The target is a peptidase inhibitor of family I36 from an unclassified Streptomyces.

Target sequence: MQVVRTFMGRAAALAAAAGAAVVLAGSPASASVGGFWSTTCNYGRGCLTLANGSGQGGPVWNLDGCGAGDVQDYFRSGQAHGNRVRVTYVNNTWDEIAPWTSRPLDGNNLAVWVYVYC

Starting minibinder sequence: QEEQMEEEIEQLEERIRRNPKFSPEDLERFEQKKERHKKRGPRRLYIFVLAFYLKKDPDDEEAREQLAALF

Computed backbone of the complex, before any changes:
Amino acid sequence: MQVVRTFMGRAAALAAAAGAAVVLAGSPASASVGGFWSTTCNYGRGCLTLANGSGQGGPVWNLDGCGAGDVQDYFRSGQAHGNRVRVTYVNNTWDEIAPWTSRPLDGNNLAVWVYVYC
Amino acid sequence: QEEQMEEEIEQLEERIRRNPKFSPEDLERFEQKKERHKKRGPRRLYIFVLAFYLKKDPDDEEAREQLAALF
């Protein structure tokens, strides 16, 4: 029996609604940020590096565009070039990567949503 | 717990594969990502599989409750 008690609503707020855990994998209609897999983080892009394994091109998801995007992966780190990046996890917690920084992410929590601030 | 969780994962995978709302492209991505997540152990895999299933069936209360229970 699992012991995690975090329940979240769709709006990424920490809400204690029982049985209402919201998976923040946004619908295709609400997502505008895509990306591609690479071995590198291309200059000028926000990037999320897989906690393990590789996509079809490398372990680094290079973000393409501004705004919301869907992911469903475990990432160990992120690098934001000129744009702040927010990574939201399936339990509605999040990490932010400040512009021109790199930082670890929670590689044990499924990332479901990303936001690129432009 | 681990053995029961693995059985639940397999059952949910079958439901995903039979669900007509998932395109062939969705299922291809599902299988590719599933292989990465298997290496994280059964709990992290189950979280991924539940999250993937719920994208096309977000009103399945049982699945939402099961996902919440994993945290």

None of these binders has been made or tested, and all structures and binding effects are computed predictions.

## Mutant 1

Is changing binder Glu65 to Ala predicted to weaken or strengthen association with the target?

It weakens it greatly, and the mutant cannot be placed reliably on the target. Glu65, in helix 4, has no lasting target contact to lose, so the contacts do not explain this. The starting design remains the parent, the best design so far.

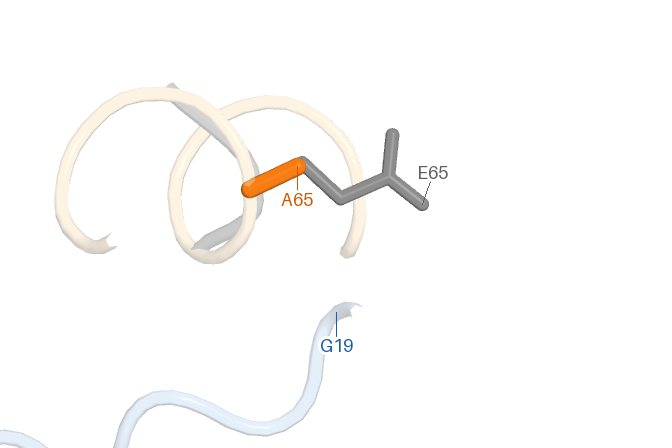
Glu65 to Ala near target Gly19, overlaid on the parent's pose, with the old side chain gray, the new one orange and the target blue. Throughout, dashed lines are the polar contacts of just the one model drawn; the discussion ignores those that don't recur across predictions.

## Mutant 2

Does Leu67 to Tyr tend to improve or spoil predicted binding?

It spoils it badly. Leu67, in helix 4, rests against target Val23, while the tyrosine mutant has no dependable placement. A bulky ring with a polar hydroxyl may fit poorly against this small hydrophobic side chain. Leucine stays.

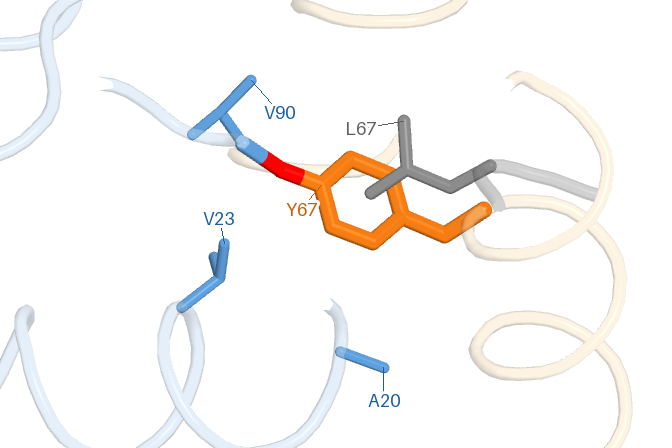
Leu67 to Tyr, with target Ala20, Val23 and Val90.

## Mutant 3

Is predicted binding lower or higher after Phe48 to Gln and Leu70 to Asp?

Much lower, with no clear binding position. In the parent, Phe48 of helix 3 lies against target Gln72, and Leu70 of helix 4 makes no regular contact. Both substitutions trade hydrophobic side chains for polar ones, and either could disturb the interface or the binder's fold. Neither is kept.

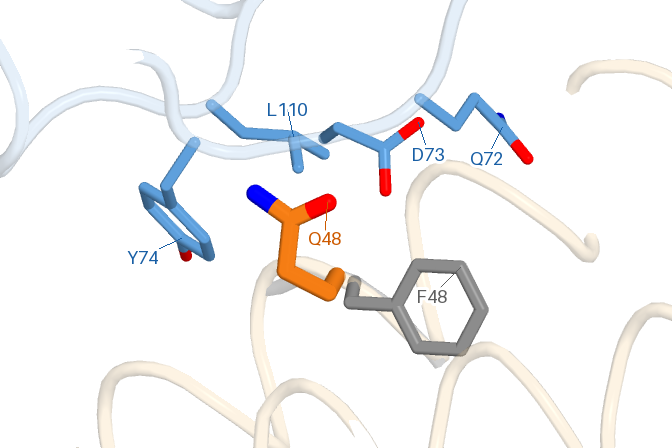
Phe48 to Gln, overlaid on the parent's pose, with target Gln72, Asp73, Tyr74 and Leu110.

## Mutant 4

How is a mutant with Arg40 to Asn and Ala68 to Lys expected to fare against the parent?

It fares worse, and its placement is uncertain. Arg40, in helix 2, contacts target Asn52 and hydrogen-bonds to the backbone of target Gly107, while Ala68 in helix 4 has no stable contact. Asparagine may offer too little packing surface, although the lysine could equally be responsible. The parent stands.

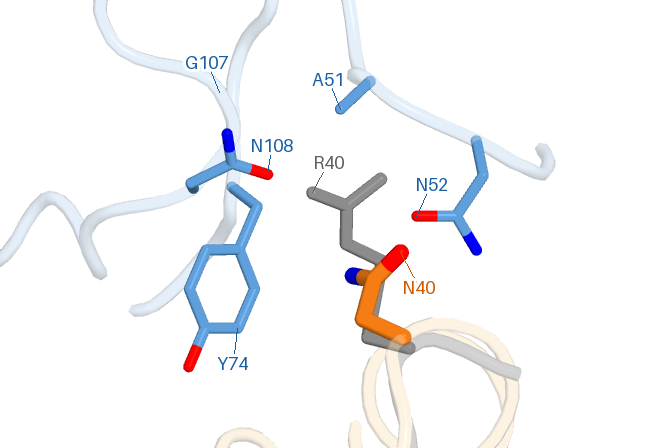
Arg40 to Asn, overlaid on the parent's pose, with target Asn52, Tyr74 and Gly107.

## Mutant 5

Do Arg64 to Ile and Glu65 to Arg weaken or strengthen the modelled association?

They weaken it sharply, leaving the binding position unresolved. In the parent's helix 4, Arg64 only grazes target Gly19 and Ala21, and Glu65 holds no contact. Such slight involvement cannot account for the drop, and both substitutions are discarded.

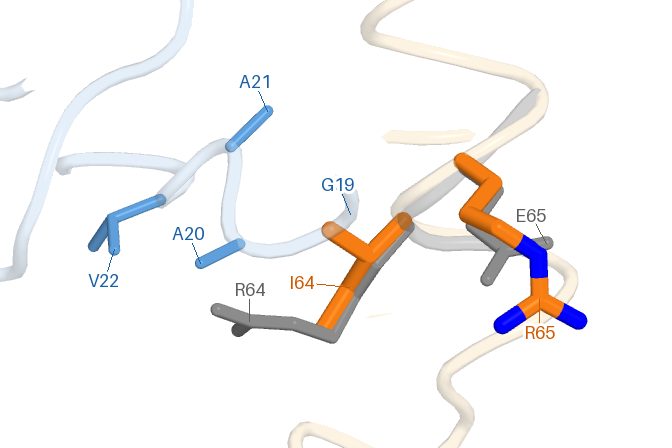
Arg64 to Ile and Glu65 to Arg, overlaid on the parent's pose, with target Gly19 through Val22.

## Mutant 6

Are Glu65 to Asp and Phe71 to Arg expected to improve or spoil binding?

They spoil it severely, and no reliable complex emerges. Phe71, the binder's last residue, lies against target Val90 and Asn91 and makes backbone hydrogen bonds with target Val4 and Arg5. A positive charge may be unwelcome there, but its effect cannot be separated from shortening the noncontacting Glu65. The parent is unchanged.

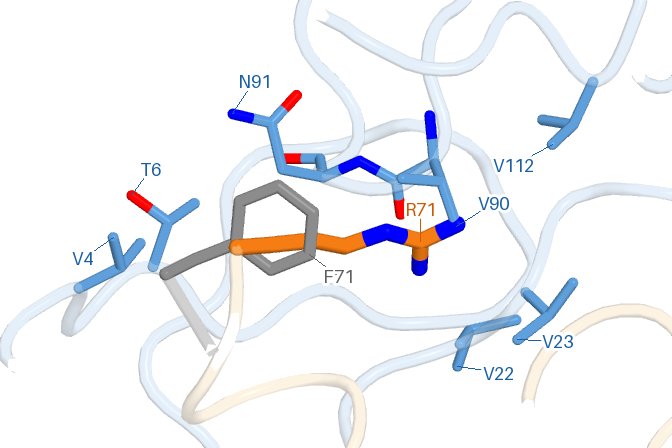
Phe71 to Arg, overlaid on the parent's pose, with target Val4, Val90 and Asn91.

## Mutant 7

Is predicted binding lower or higher after Arg40 to Ile?

Higher. The binder shifts, and position 40 gives up its hydrogen bond to target Gly107, keeps its contact with target Asn52 and gains one with target Tyr74. A compact hydrophobic side chain beside that aromatic ring seems to be worth more than the lost bond. This mutant becomes the parent.

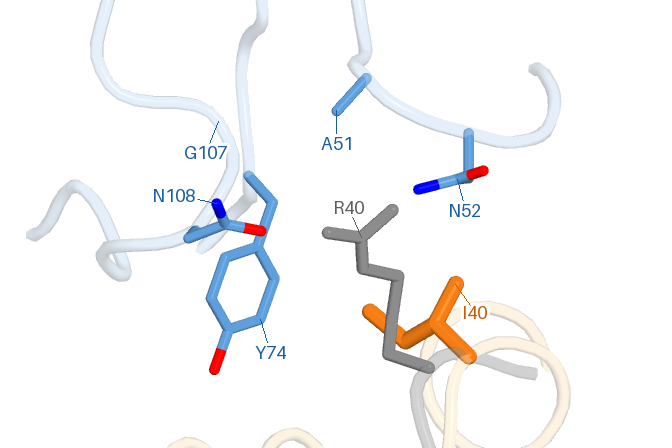
Arg40 to Ile, with target Asn52, Tyr74 and Gly107.

## Mutant 8

How does the prediction for Arg36 to Met with Arg64 to Lys compare with the parent's?

It is far worse, with no trustworthy placement. Arg36, in helix 2, leans on target Leu50 and forms a salt bridge with target Asp73. Methionine could supply the packing but not the charge. That is the likelier cause, since Arg64 has no persistent contact in this parent, though the two are not tried separately. Both arginines stay.

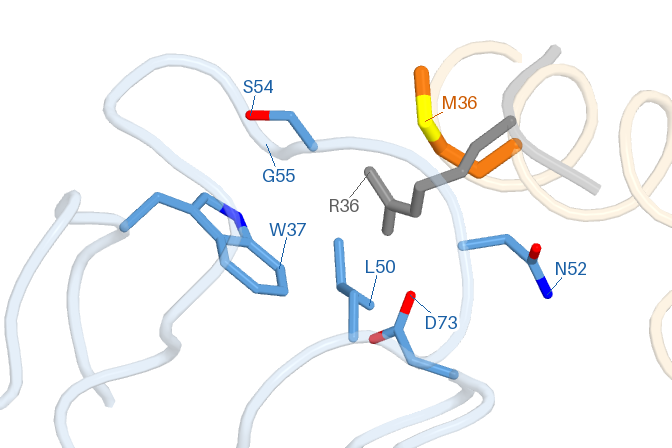
Arg36 to Met, overlaid on the parent's pose, with target Trp37, Leu50 and Asp73.

## Mutant 9

Are Phe48 to Glu and Leu54 to Phe predicted to weaken or strengthen the association?

They weaken it greatly, and the binder finds no definite position. In the parent's helix 3, Phe48 meets target Gln72 and Leu54 now meets target Leu24. Glutamate removes the ring and brings negative charge near target Asp73, while phenylalanine may crowd the leucine contact. Either could be to blame, and neither is retained.

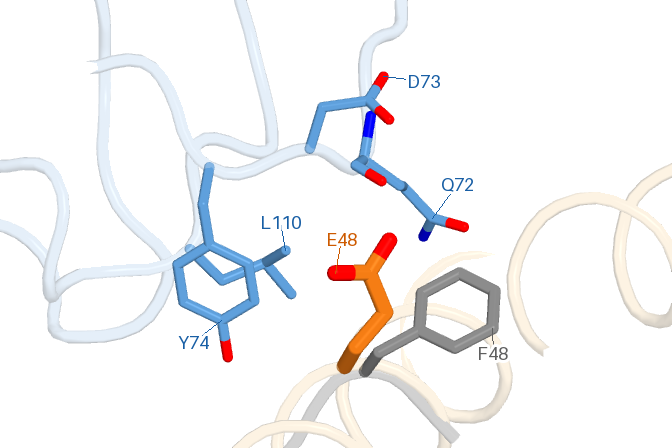
Phe48 to Glu, overlaid on the parent's pose, with target Gln72, Asp73 and Tyr74.

## Mutant 10

Do Arg44 to Lys and Phe71 to Gln tend to improve or spoil modelled binding?

They improve it. In helix 3, Lys44 does what arginine did, touching target Tyr74 and Asn108 and hydrogen-bonding to both, to Tyr74 through the backbone. Gln71 keeps the contact with target Asn91 but loses target Val90. The binder shifts, and its His37 loses a hydrogen bond to the backbone of target Gln72. These contacts do not explain the gain. Both substitutions pass into the new parent.

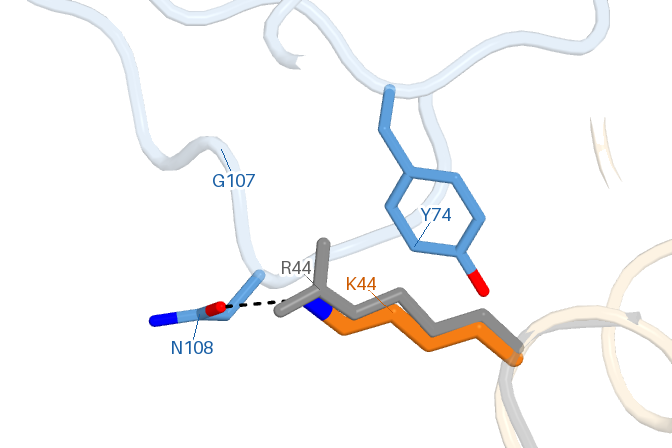
Arg44 to Lys, with the old binder overlaid on the new pose, beside target Tyr74, Gly107 and Asn108.

## Mutant 11

Is predicted binding lower or higher after Glu61 to Pro?

Neither; it is essentially the same. The binder moves, but neither side chain engages the target consistently. Proline often disrupts helices and is perhaps tolerated because this position lies at the start of helix 4. The parent keeps Glu61.

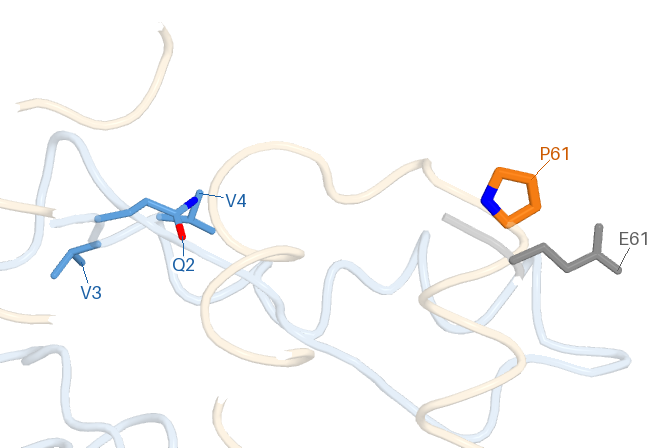
Glu61 to Pro, with target Gln2, Val3 and Val4.

## Mutant 12

How is a mutant with Asn19 to Ser, Lys44 to Glu and Glu61 to Ala expected to fare?

It fares worse. Loop position 19 and position 61 make no lasting target contact before or after. Glu44 still touches target Tyr74 but loses the backbone hydrogen bond to it and all contact with target Asn108. Binder His37 regains its bond to target Gln72 while leaving target Asp73. The losses at position 44 are the most plausible cause, though it is not changed alone. The parent stays.

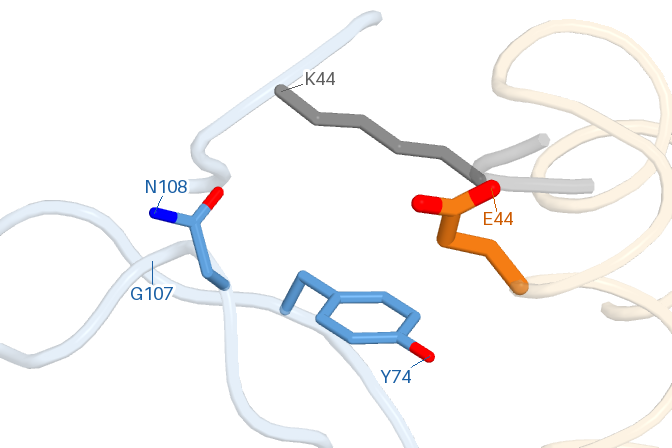
Lys44 to Glu, with target Tyr74, Gly107 and Asn108.

## Mutant 13

Do Glu65 to Ala and Leu70 to Ala weaken or strengthen the predicted association?

They do neither. Both helix 4 positions remain without steady target contacts, although the binder shifts and its Ile40 slips away from target Tyr74. Ala65 was very costly in the starting design, so its effect apparently depends on the surrounding sequence. The pair is not adopted.

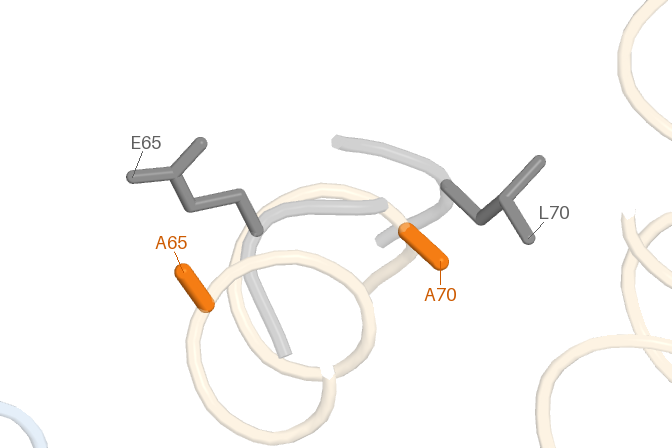
Glu65 to Ala and Leu70 to Ala, with no target residue near enough to show.

## Mutant 14

Are Lys33 to Gln, Arg36 to Gly and Glu62 to Asp expected to improve or spoil binding?

They spoil it badly. In the parent, Lys33 and Arg36 of helix 2 both form salt bridges with target Asp73. In the shifted complex, Gln33 merely brushes target Gln72 and Asp73, and Gly36 loses its contacts, including target Leu50. Asp62 in helix 4 gains a contact with target Arg5. Losing both salt bridges probably dominates, and glycine may also loosen the helix. All three are dropped.

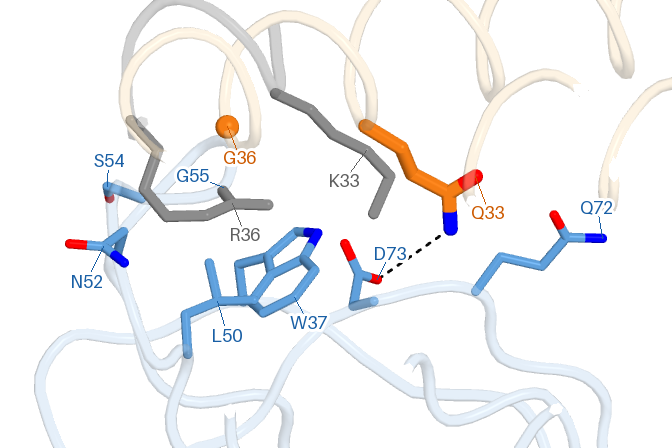
Arg36 to Gly and Lys33 to Gln, with target Leu50, Gln72 and Asp73.

## Mutant 15

Is predicted binding lower or higher after Lys44 to Asn, Lys55 to Leu and Glu65 to Ala?

Higher. Asn44 packs less against target Asn108 but keeps the hydrogen bond to it, along with the contact and backbone bond to target Tyr74. Leu55, in helix 3, gives up a salt bridge with target Asp70 and only skims target Ala25 and Gln72, while Ala65 grazes target Gly19.

As the binder shifts, its Arg36 gains contacts with target Gly53 and Ser54, and its His37 recovers the bond to the backbone of target Gln72. Better seating of helix 2 may explain the gain, which cannot be assigned to one substitution. All three enter the new parent.

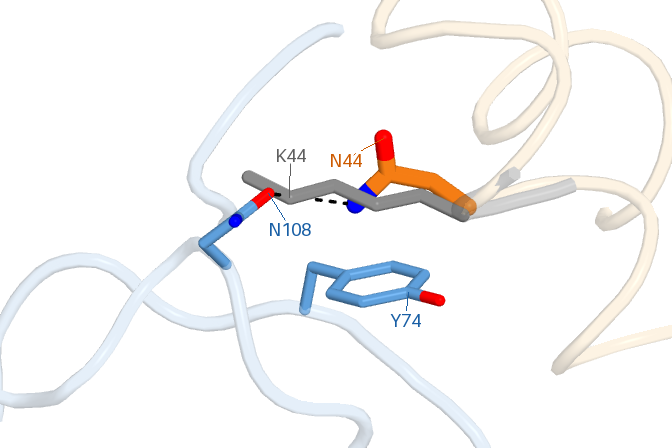
Lys44 to Asn, with the old binder overlaid on the new pose, beside target Tyr74 and Asn108.

## Mutant 16

How does the prediction for Gln4 to His, Leu67 to Thr and Ala68 to Glu compare with the parent's?

It is far worse. Position 4, in helix 1, stays out of contact. Leu67 sat against target Val22 and Val90, whereas threonine only just reaches Val90, and Glu68 loses alanine's faint contacts with target Gly19 and Val22. The binder shifts, Arg36 leaves target Gly53 and Ser54, and Asn44 swaps its backbone bond to target Tyr74 for another hydrogen bond to that residue. Polar side chains probably suit this hydrophobic patch poorly. The parent is retained.

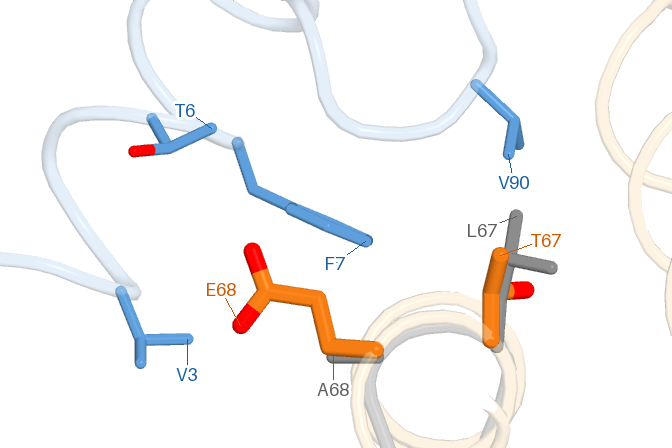
Leu67 to Thr and Ala68 to Glu, with the old binder overlaid on the new pose, beside target Val3, Thr6, Phe7 and Val90.

## Mutant 17

Do Glu8 to Gln and Asn44 to Arg weaken or strengthen the modelled association?

They weaken it. Position 8, in helix 1, has no regular contact either way. Arg44 keeps asparagine's interactions and adds packing against target Asn108 and a hydrogen bond to the backbone of target Gly107. Binder Ala68 gains contact with target Ala20, while binder His37 loses target Asp73. The contacts give no clear reason for the decline, and neither substitution is kept.

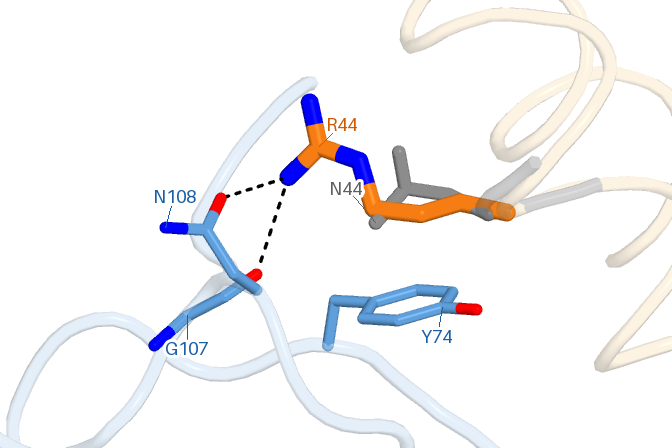
Asn44 to Arg, with target Tyr74, Gly107 and Asn108.

## The resulting design

Mutant 15 is the best overall, with a confidently modelled interface and far better predicted binding than the start. It carries Arg40 to Ile, Arg44 to Asn, Lys55 to Leu, Glu65 to Ala and Phe71 to Gln.

Final sequence: QEEQMEEEIEQLEERIRRNPKFSPEDLERFEQKKERHKKIGPRNLYIFVLAFYLLKDPDDEEARAQLAALQ

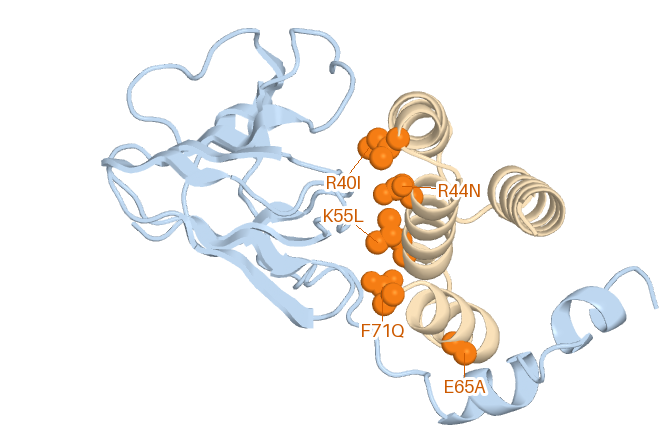
The final complex, with the target pale blue, the binder pale orange and side chains that differ from the start as orange spheres.

## What the target wants

The predictions favor a binder that surrounds target Gln72, Asp73 and Tyr74. Binder Lys33 and Arg36 supply positive charges for Asp73, and His37 touches Asp73 and Tyr74 while bonding to the backbone of Gln72. Position 40 does best with hydrophobic isoleucine against target Asn52 and Tyr74, the only gain traced to a single substitution. Position 44 favors a polar side chain that bonds to target Asn108 while its backbone holds target Tyr74. Asparagine serves in the best design, and arginine's extra contacts bring no evident benefit.

Hydrophobic binder residues complete the modelled interface: Ile47 against target Leu110, Phe48 against target Gln72, Leu54 against target Leu24, and Leu67 against target Val22 and Val90. Binder Ala51 adds a backbone bond to target Gln72, and Gln71 meets target Asn91.

The predictions argue against tyrosine at binder position 67. On the less direct evidence of combined substitutions, they also disfavor removing the positive charges at 33 and 36, glutamate at 44, polar replacements at 48 and 67, phenylalanine at 54, arginine at 71 and charged side chains at 68.